Biochemist: The target is an OB-fold protein from Pseudomonadota, annotated as the nucleic acid binding tRNA/helicase type, and this may be just one domain of it. The site is a face of strands and adjoining loops, and the binder is a helical miniprotein of 86 residues.

Target: MRAGARGAALAFACAIALAGCDYLPFGYTSIKEITEAPARFKGKEIKLKGKAEGATSLLGFRAFLLRDDTGEIMVVTTGELPASGASVALKGTVKSAMIIGGSSVGLRVEETKRLR

Starting binder: SREMLAQLKVIFQQFVYIFFRDAPPDEELPEEERRERRRVIALLARMLRVYDRAAANGLSARDLREFFRIAEELSRRRRASVARHQ

Co-folded model of the target and the binder:
Amino acid sequence: MRAGARGAALAFACAIALAGCDYLPFGYTSIKEITEAPARFKGKEIKLKGKAEGATSLLGFRAFLLRDDTGEIMVVTTGELPASGASVALKGTVKSAMIIGGSSVGLRVEETKRLR
Amino acid sequence: SREMLAQLKVIFQQFVYIFFRDAPPDEELPEEERRERRRVIALLARMLRVYDRAAANGLSARDLREFFRIAEELSRRRRASVARHQ
């Protein structure tokens, strides 16, 4: 079965529409949802928003804390580091935590797209 | 300050990220590498305890010195690890 020009155009139109959905004002995950059950988000891309703090570029990569009204989480990025207190919205993937000294540490979002 | 505490927290988590983002299971490591991993984890646990005290009680100059002393040791161990694997 041959993929026609209509099939390619439909796939392209769907991709454009899905990219535009990133900017809709809903579909954000709360940070508490991530920190309470990080395994739920494995392999998934999510949207986050909040205020940035503690932006640092050390050891060859860039990171900051993102805080919403439910909690805080580390974001690792290759993009621009936000100013302290800046409003940030982004897409990213949730990555592993480990236990050190009885505390869960290393849970982070690896940013894939800055929305704001 | 609040921004300084946030920066210390990010620095701590950057070290966790650096050492563990692609870490194989313990079973796949030679014994020497497992011992090194345990030393790194112990340093990270100490760094976290310094942070927790500072967050609870206010950040002191002693806390900053101890935090960055541990950070320097972790940096040294990371550089040595990278050099061994080139």

Structural biologist: The binder's first helix lies across that face. All structures here are computed, and each mutation's effect is inferred from a modelled interface, not measured. Each round is compared with the parent, the best design so far.

Biochemist: Do R to Y at position 2 and K to F at position 9 compromise recognition of the target?

Structural biologist: Yes, predicted recognition is badly compromised. In the first helix, the binder's R2 forms a salt bridge with target E53, despite the like-charged R67 nearby. Y2 instead hydrogen bonds to both and rests against them. Binder F9 keeps K9's contact with target L65 but loses its salt bridge to E72. Giving up both charge pairs may be the cost, though the mutations can't be separated.

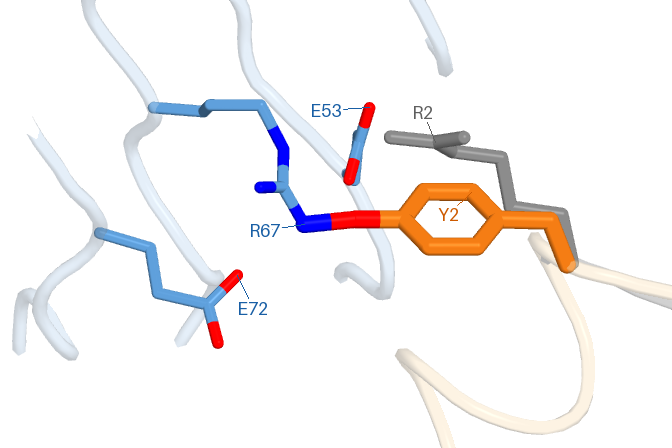
R to Y at position 2 near target E53, R67 and E72, with the old side chain gray, the new one orange and target residues blue. In every panel, a dashed line is a polar contact in that particular model; the description keeps to bonds found in a majority of the models.

Biochemist: After Q to N at position 13, how well does this binder bind?

Structural biologist: Probably less well than before. Both amides lie against target M74. Asparagine is one carbon shorter, but the contacts don't explain the decline.

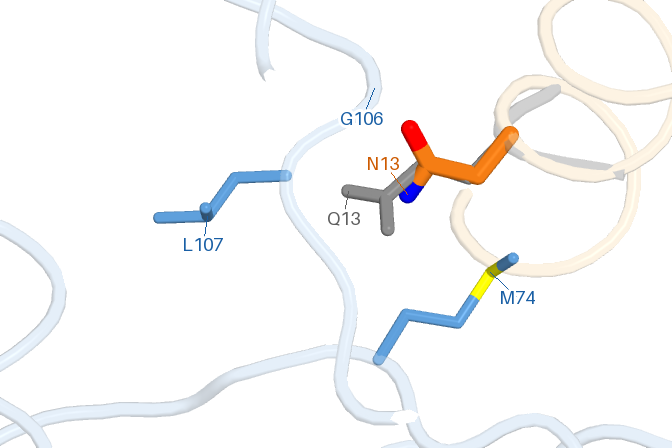
Q to N at position 13, with target M74, G106 and L107.

Biochemist: Does I to A at position 18 leave affinity intact?

Structural biologist: Yes, predicted affinity is intact. Binder I18 meets target L59 and F61, while alanine reaches only L59. That contact with F61 seems dispensable, but removing it gains nothing, so the parent stays.

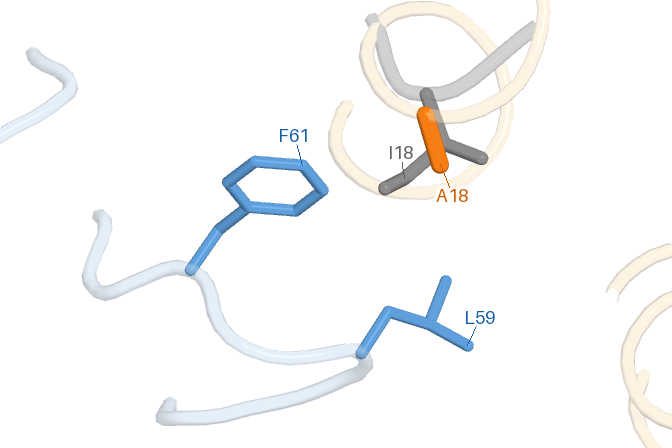
I to A at position 18, with target L59 and F61.

Biochemist: Is binding lost with R to Q at position 21?

Structural biologist: No, it's predicted to be preserved. In the loop after the first helix, binder R21 only grazes target F61, and glutamine just brushes R108 and E110. Such a peripheral position probably contributes little, and R21 stays.

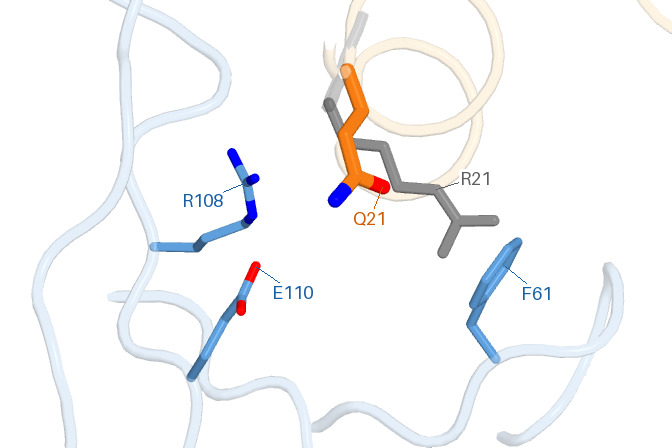
R to Q at position 21, with target F61, R108 and E110.

Biochemist: What's the verdict on E to L at position 3?

Structural biologist: Neutral, with predicted binding unchanged. Binder E3 hydrogen bonds to target S84 and the backbone of G54, which leucine's side chain cannot do, and L3 only skims S84. Elsewhere, binder A6 loses target E53, while V16 gains target I100 and R78 gains target L59. These shifts may offset each other. The mutation isn't kept.

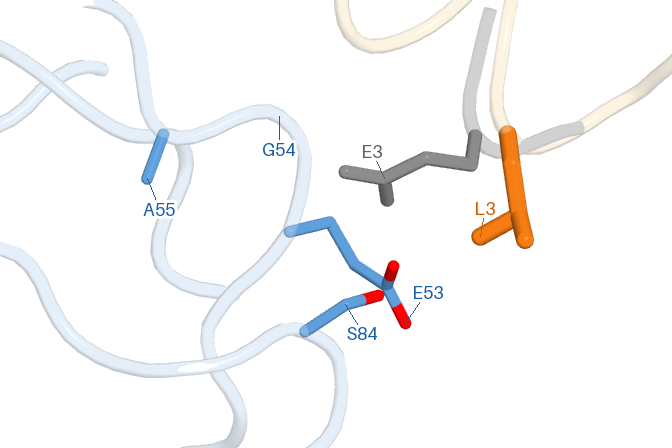
E to L at position 3, with target E53, G54, A55 and S84.

Biochemist: Would you expect K to Q at position 9 and Q to N at position 14 to help the binder engage the target?

Structural biologist: No, they should hinder engagement. Binder Q9 stays against target L65, but the salt bridge to E72 becomes a hydrogen bond. Binder Q14 contacts target A63 and hydrogen bonds to the backbone of F61, whereas N14 makes only glancing contact with L58, F61, A63 and M74. Binder I11 gains target T56. Asparagine may be too short to fill its space, though either mutation could be responsible.

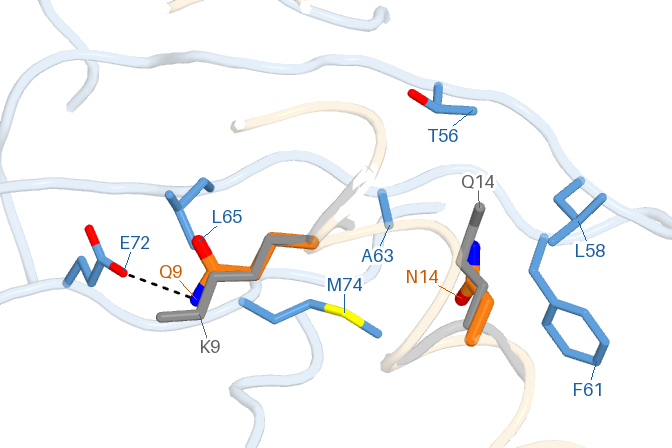
Q to N at position 14 and K to Q at position 9, with target T56, L58, F61, A63, L65, E72 and M74.

Biochemist: Does A to F at position 6 compromise recognition?

Structural biologist: Yes, severely, in the prediction. Binder A6 sits against target E53, and with phenylalanine the binder can't be placed reliably, so there are no new contacts to read. I infer that the helix runs too close to the target here to admit a ring.

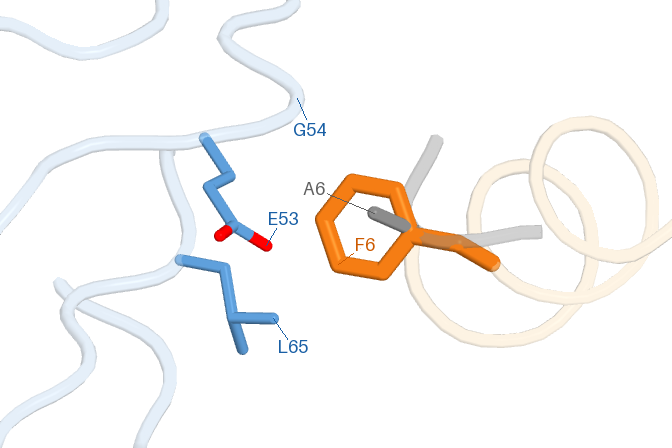
A to F at position 6, with target E53, G54 and L65.

Biochemist: After F to D at position 15, how well does it bind?

Structural biologist: Probably far less well. Binder F15 rests on target L59, and the aspartate variant yields no trustworthy bound arrangement. A short, charged side chain is plausibly a poor partner for leucine, which can't compensate it for lost water.

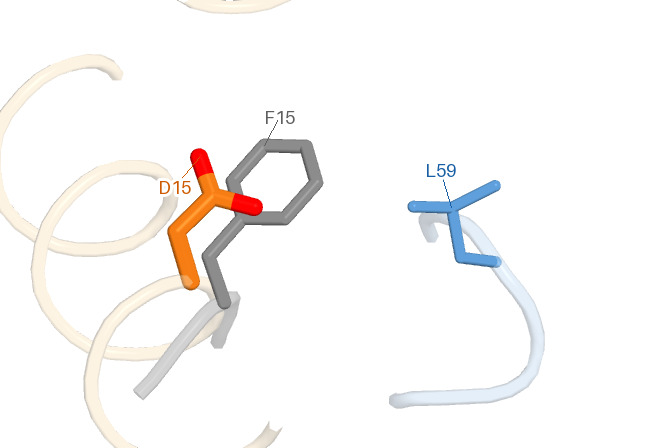
F to D at position 15, with target L59.

Biochemist: Do Q to R at position 7 and D to R at position 52 leave affinity intact?

Structural biologist: Predicted affinity actually increases, and by a lot. Binder R7 lies against target G54, as glutamine did. In the second helix, D52 had no stable contact, but the longer R52 hydrogen bonds to target S103. Binder I11, V16 and R78 also pick up target T56, I100 and L59, respectively. The helices may be better seated, but neither mutation can take the credit alone. Both go into the new parent.

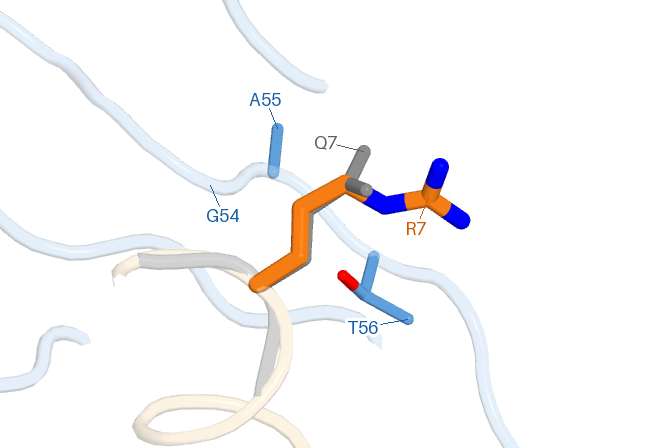
Q to R at position 7, with target G54, A55 and T56.

Biochemist: Is binding lost with Y to W at position 17?

Structural biologist: Yes, predicted binding declines sharply. Tryptophan touches the same target residues as tyrosine, F61, V76 and R108, while binder V10 loses target G54. The larger ring system may displace the helix, although the contacts hardly explain so large a drop.

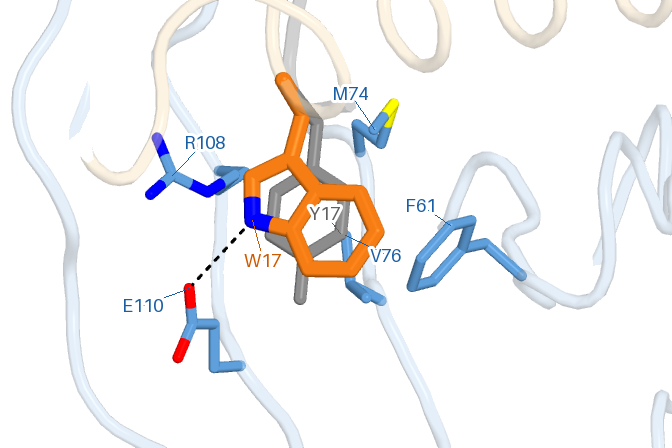
Y to W at position 17, with target F61, M74, V76, R108 and E110.

Biochemist: What's the verdict on Q to L at position 14?

Structural biologist: Favourable: predicted binding improves. In this parent, binder Q14 hydrogen bonds to the backbone of target T56 and F61 and touches L58 and A63. Leucine gives up those bonds but nestles among T56, L58, F61, A63 and M74. Target T56 also exchanges binder I11 for V10. This largely nonpolar pocket seems to prefer a hydrophobic filling to an amide, and L14 joins the parent.

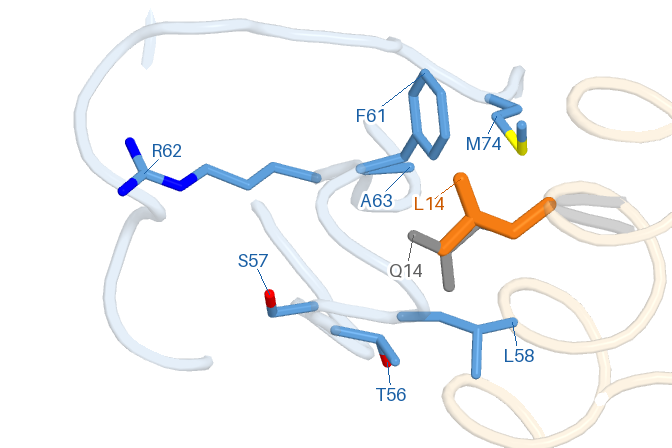
Q to L at position 14, with target T56, S57, L58, F61, R62, A63 and M74.

Biochemist: Would you expect K to I at position 9 and Y to F at position 17 to help?

Structural biologist: No, predicted engagement seems unaffected. Binder I9 keeps target L65 without the salt bridge to E72, and F17 keeps target F61, V76 and R108. Binder V10 loses target G54 and T56, and L14 loses target M74. Unless the mutations offset each other, neither that salt bridge nor the tyrosine hydroxyl is essential here. The parent is unchanged.

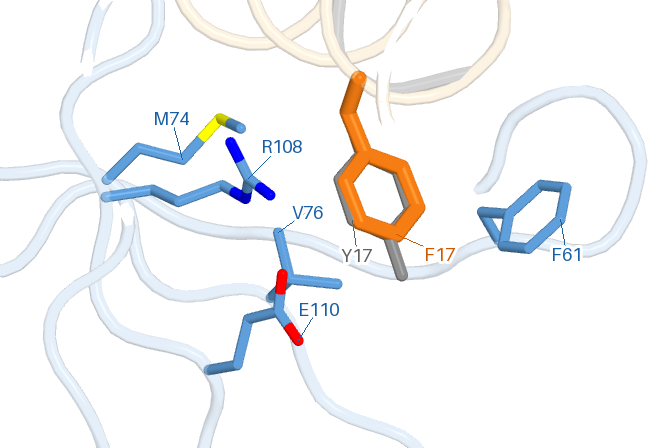
Y to F at position 17, with target F61, M74, V76, R108 and E110.

Biochemist: Do F to Y at position 15 and R to E at position 78 compromise recognition?

Structural biologist: No, recognition is predicted to be unaffected. Binder F15 now rests on target L58, and tyrosine does the same. In the third helix, E78 touches target L59 as arginine did, suggesting that charge matters little to this contact. Binder V10 loses target T56. Neither mutation is kept.

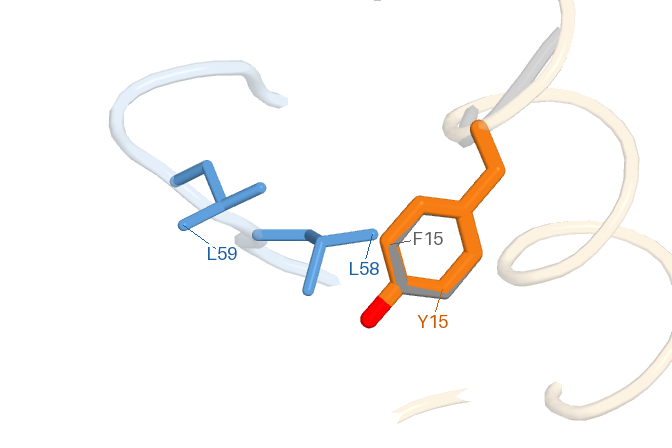
F to Y at position 15, with target L58 and L59.

Biochemist: After F to K at position 15, how well does it bind?

Structural biologist: Probably less well than the parent. Lysine still reaches target L58, but binder L14 loses target F61 and M74, and R78 loses target L59. Taken with aspartate and tyrosine, this suggests that the leucine patch prefers an aromatic ring to a charge of either sign.

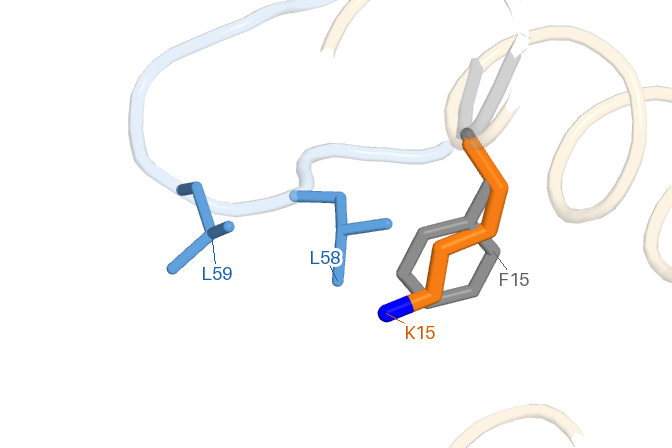
F to K at position 15, with target L58 and L59.

Biochemist: Do Q to N at position 13 and F to Y at position 15 leave affinity intact?

Structural biologist: Yes, computed affinity holds. Binder N13 keeps target M74, and Y15 keeps target L58. N13 alone was unfavourable in the starting design, so its effect seems to depend on context, whether the newer parent or the tyrosine. The contacts don't say which, and the parent stays.

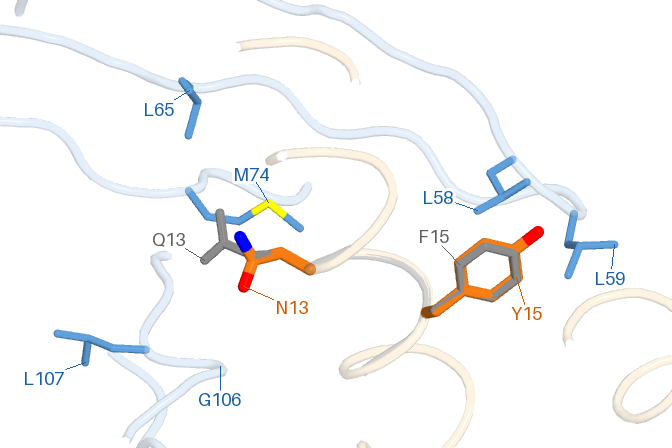
Q to N at position 13 and F to Y at position 15, with target L58, L59, L65, M74, G106 and L107.

Biochemist: Is binding lost with A to S at position 6?

Structural biologist: No, it's preserved in the model. Serine keeps alanine's contact with target E53 and adds a hydrogen bond to it, without a clear benefit, so alanine stays. Compared with phenylalanine, this suggests that small size is what counts.

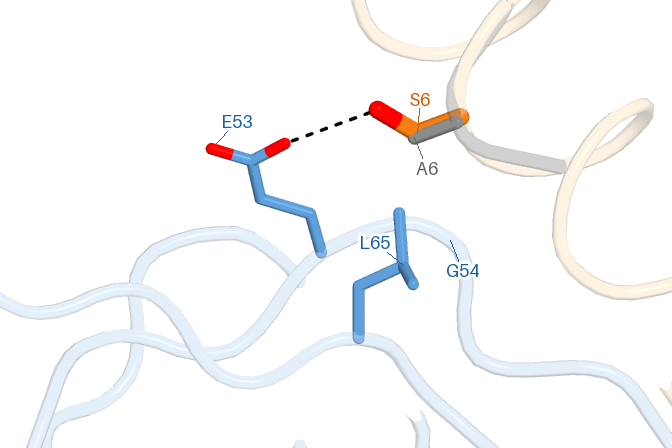
A to S at position 6, with target E53, G54 and L65.

Biochemist: Which design comes out best overall?

Structural biologist: The one with Q to R at position 7, Q to L at position 14 and D to R at position 52. It is predicted to bind far better than the starting design, with a confidently modelled interface.

Its sequence is: SREMLARLKVIFQLFVYIFFRDAPPDEELPEEERRERRRVIALLARMLRVYRRAAANGLSARDLREFFRIAEELSRRRRASVARHQ

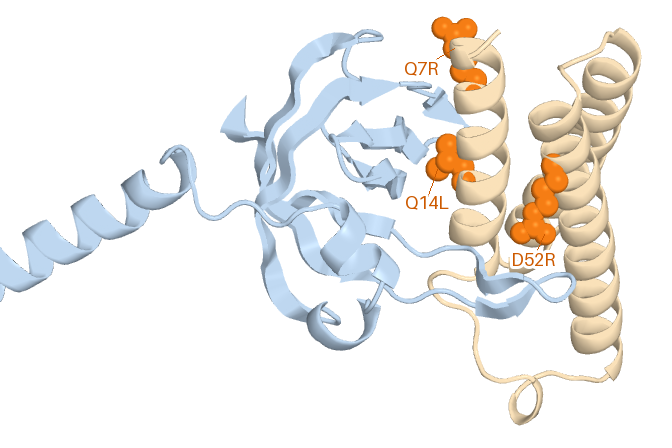
The whole final complex, with the target pale blue, the binder pale orange and side chains that differ from the start as orange spheres.

Biochemist: So what does this target want from a binder?

Structural biologist: The predictions favour a helix with a hydrophobic face along the strands. On the binder, that means leucine at 14 in the pocket around target F61, A63 and M74, phenylalanine or tyrosine at 15 beside target L58, and either of those rings at 17 against target F61, V76 and R108. Position 6 should stay small. Binder V10, F12, V16, F20 and L44 add nonpolar contacts, though they weren't varied.

Around that core, the predictions favour arginines at 7 and 52 as a pair, near target G54 and S103. Glutamine is the safer choice at 13, while 3, 18, 21 and 78 look more tolerant. They disfavour a bulky ring at 6, a charge at 15, tryptophan at 17, and replacing both R2 and K9 with aromatics.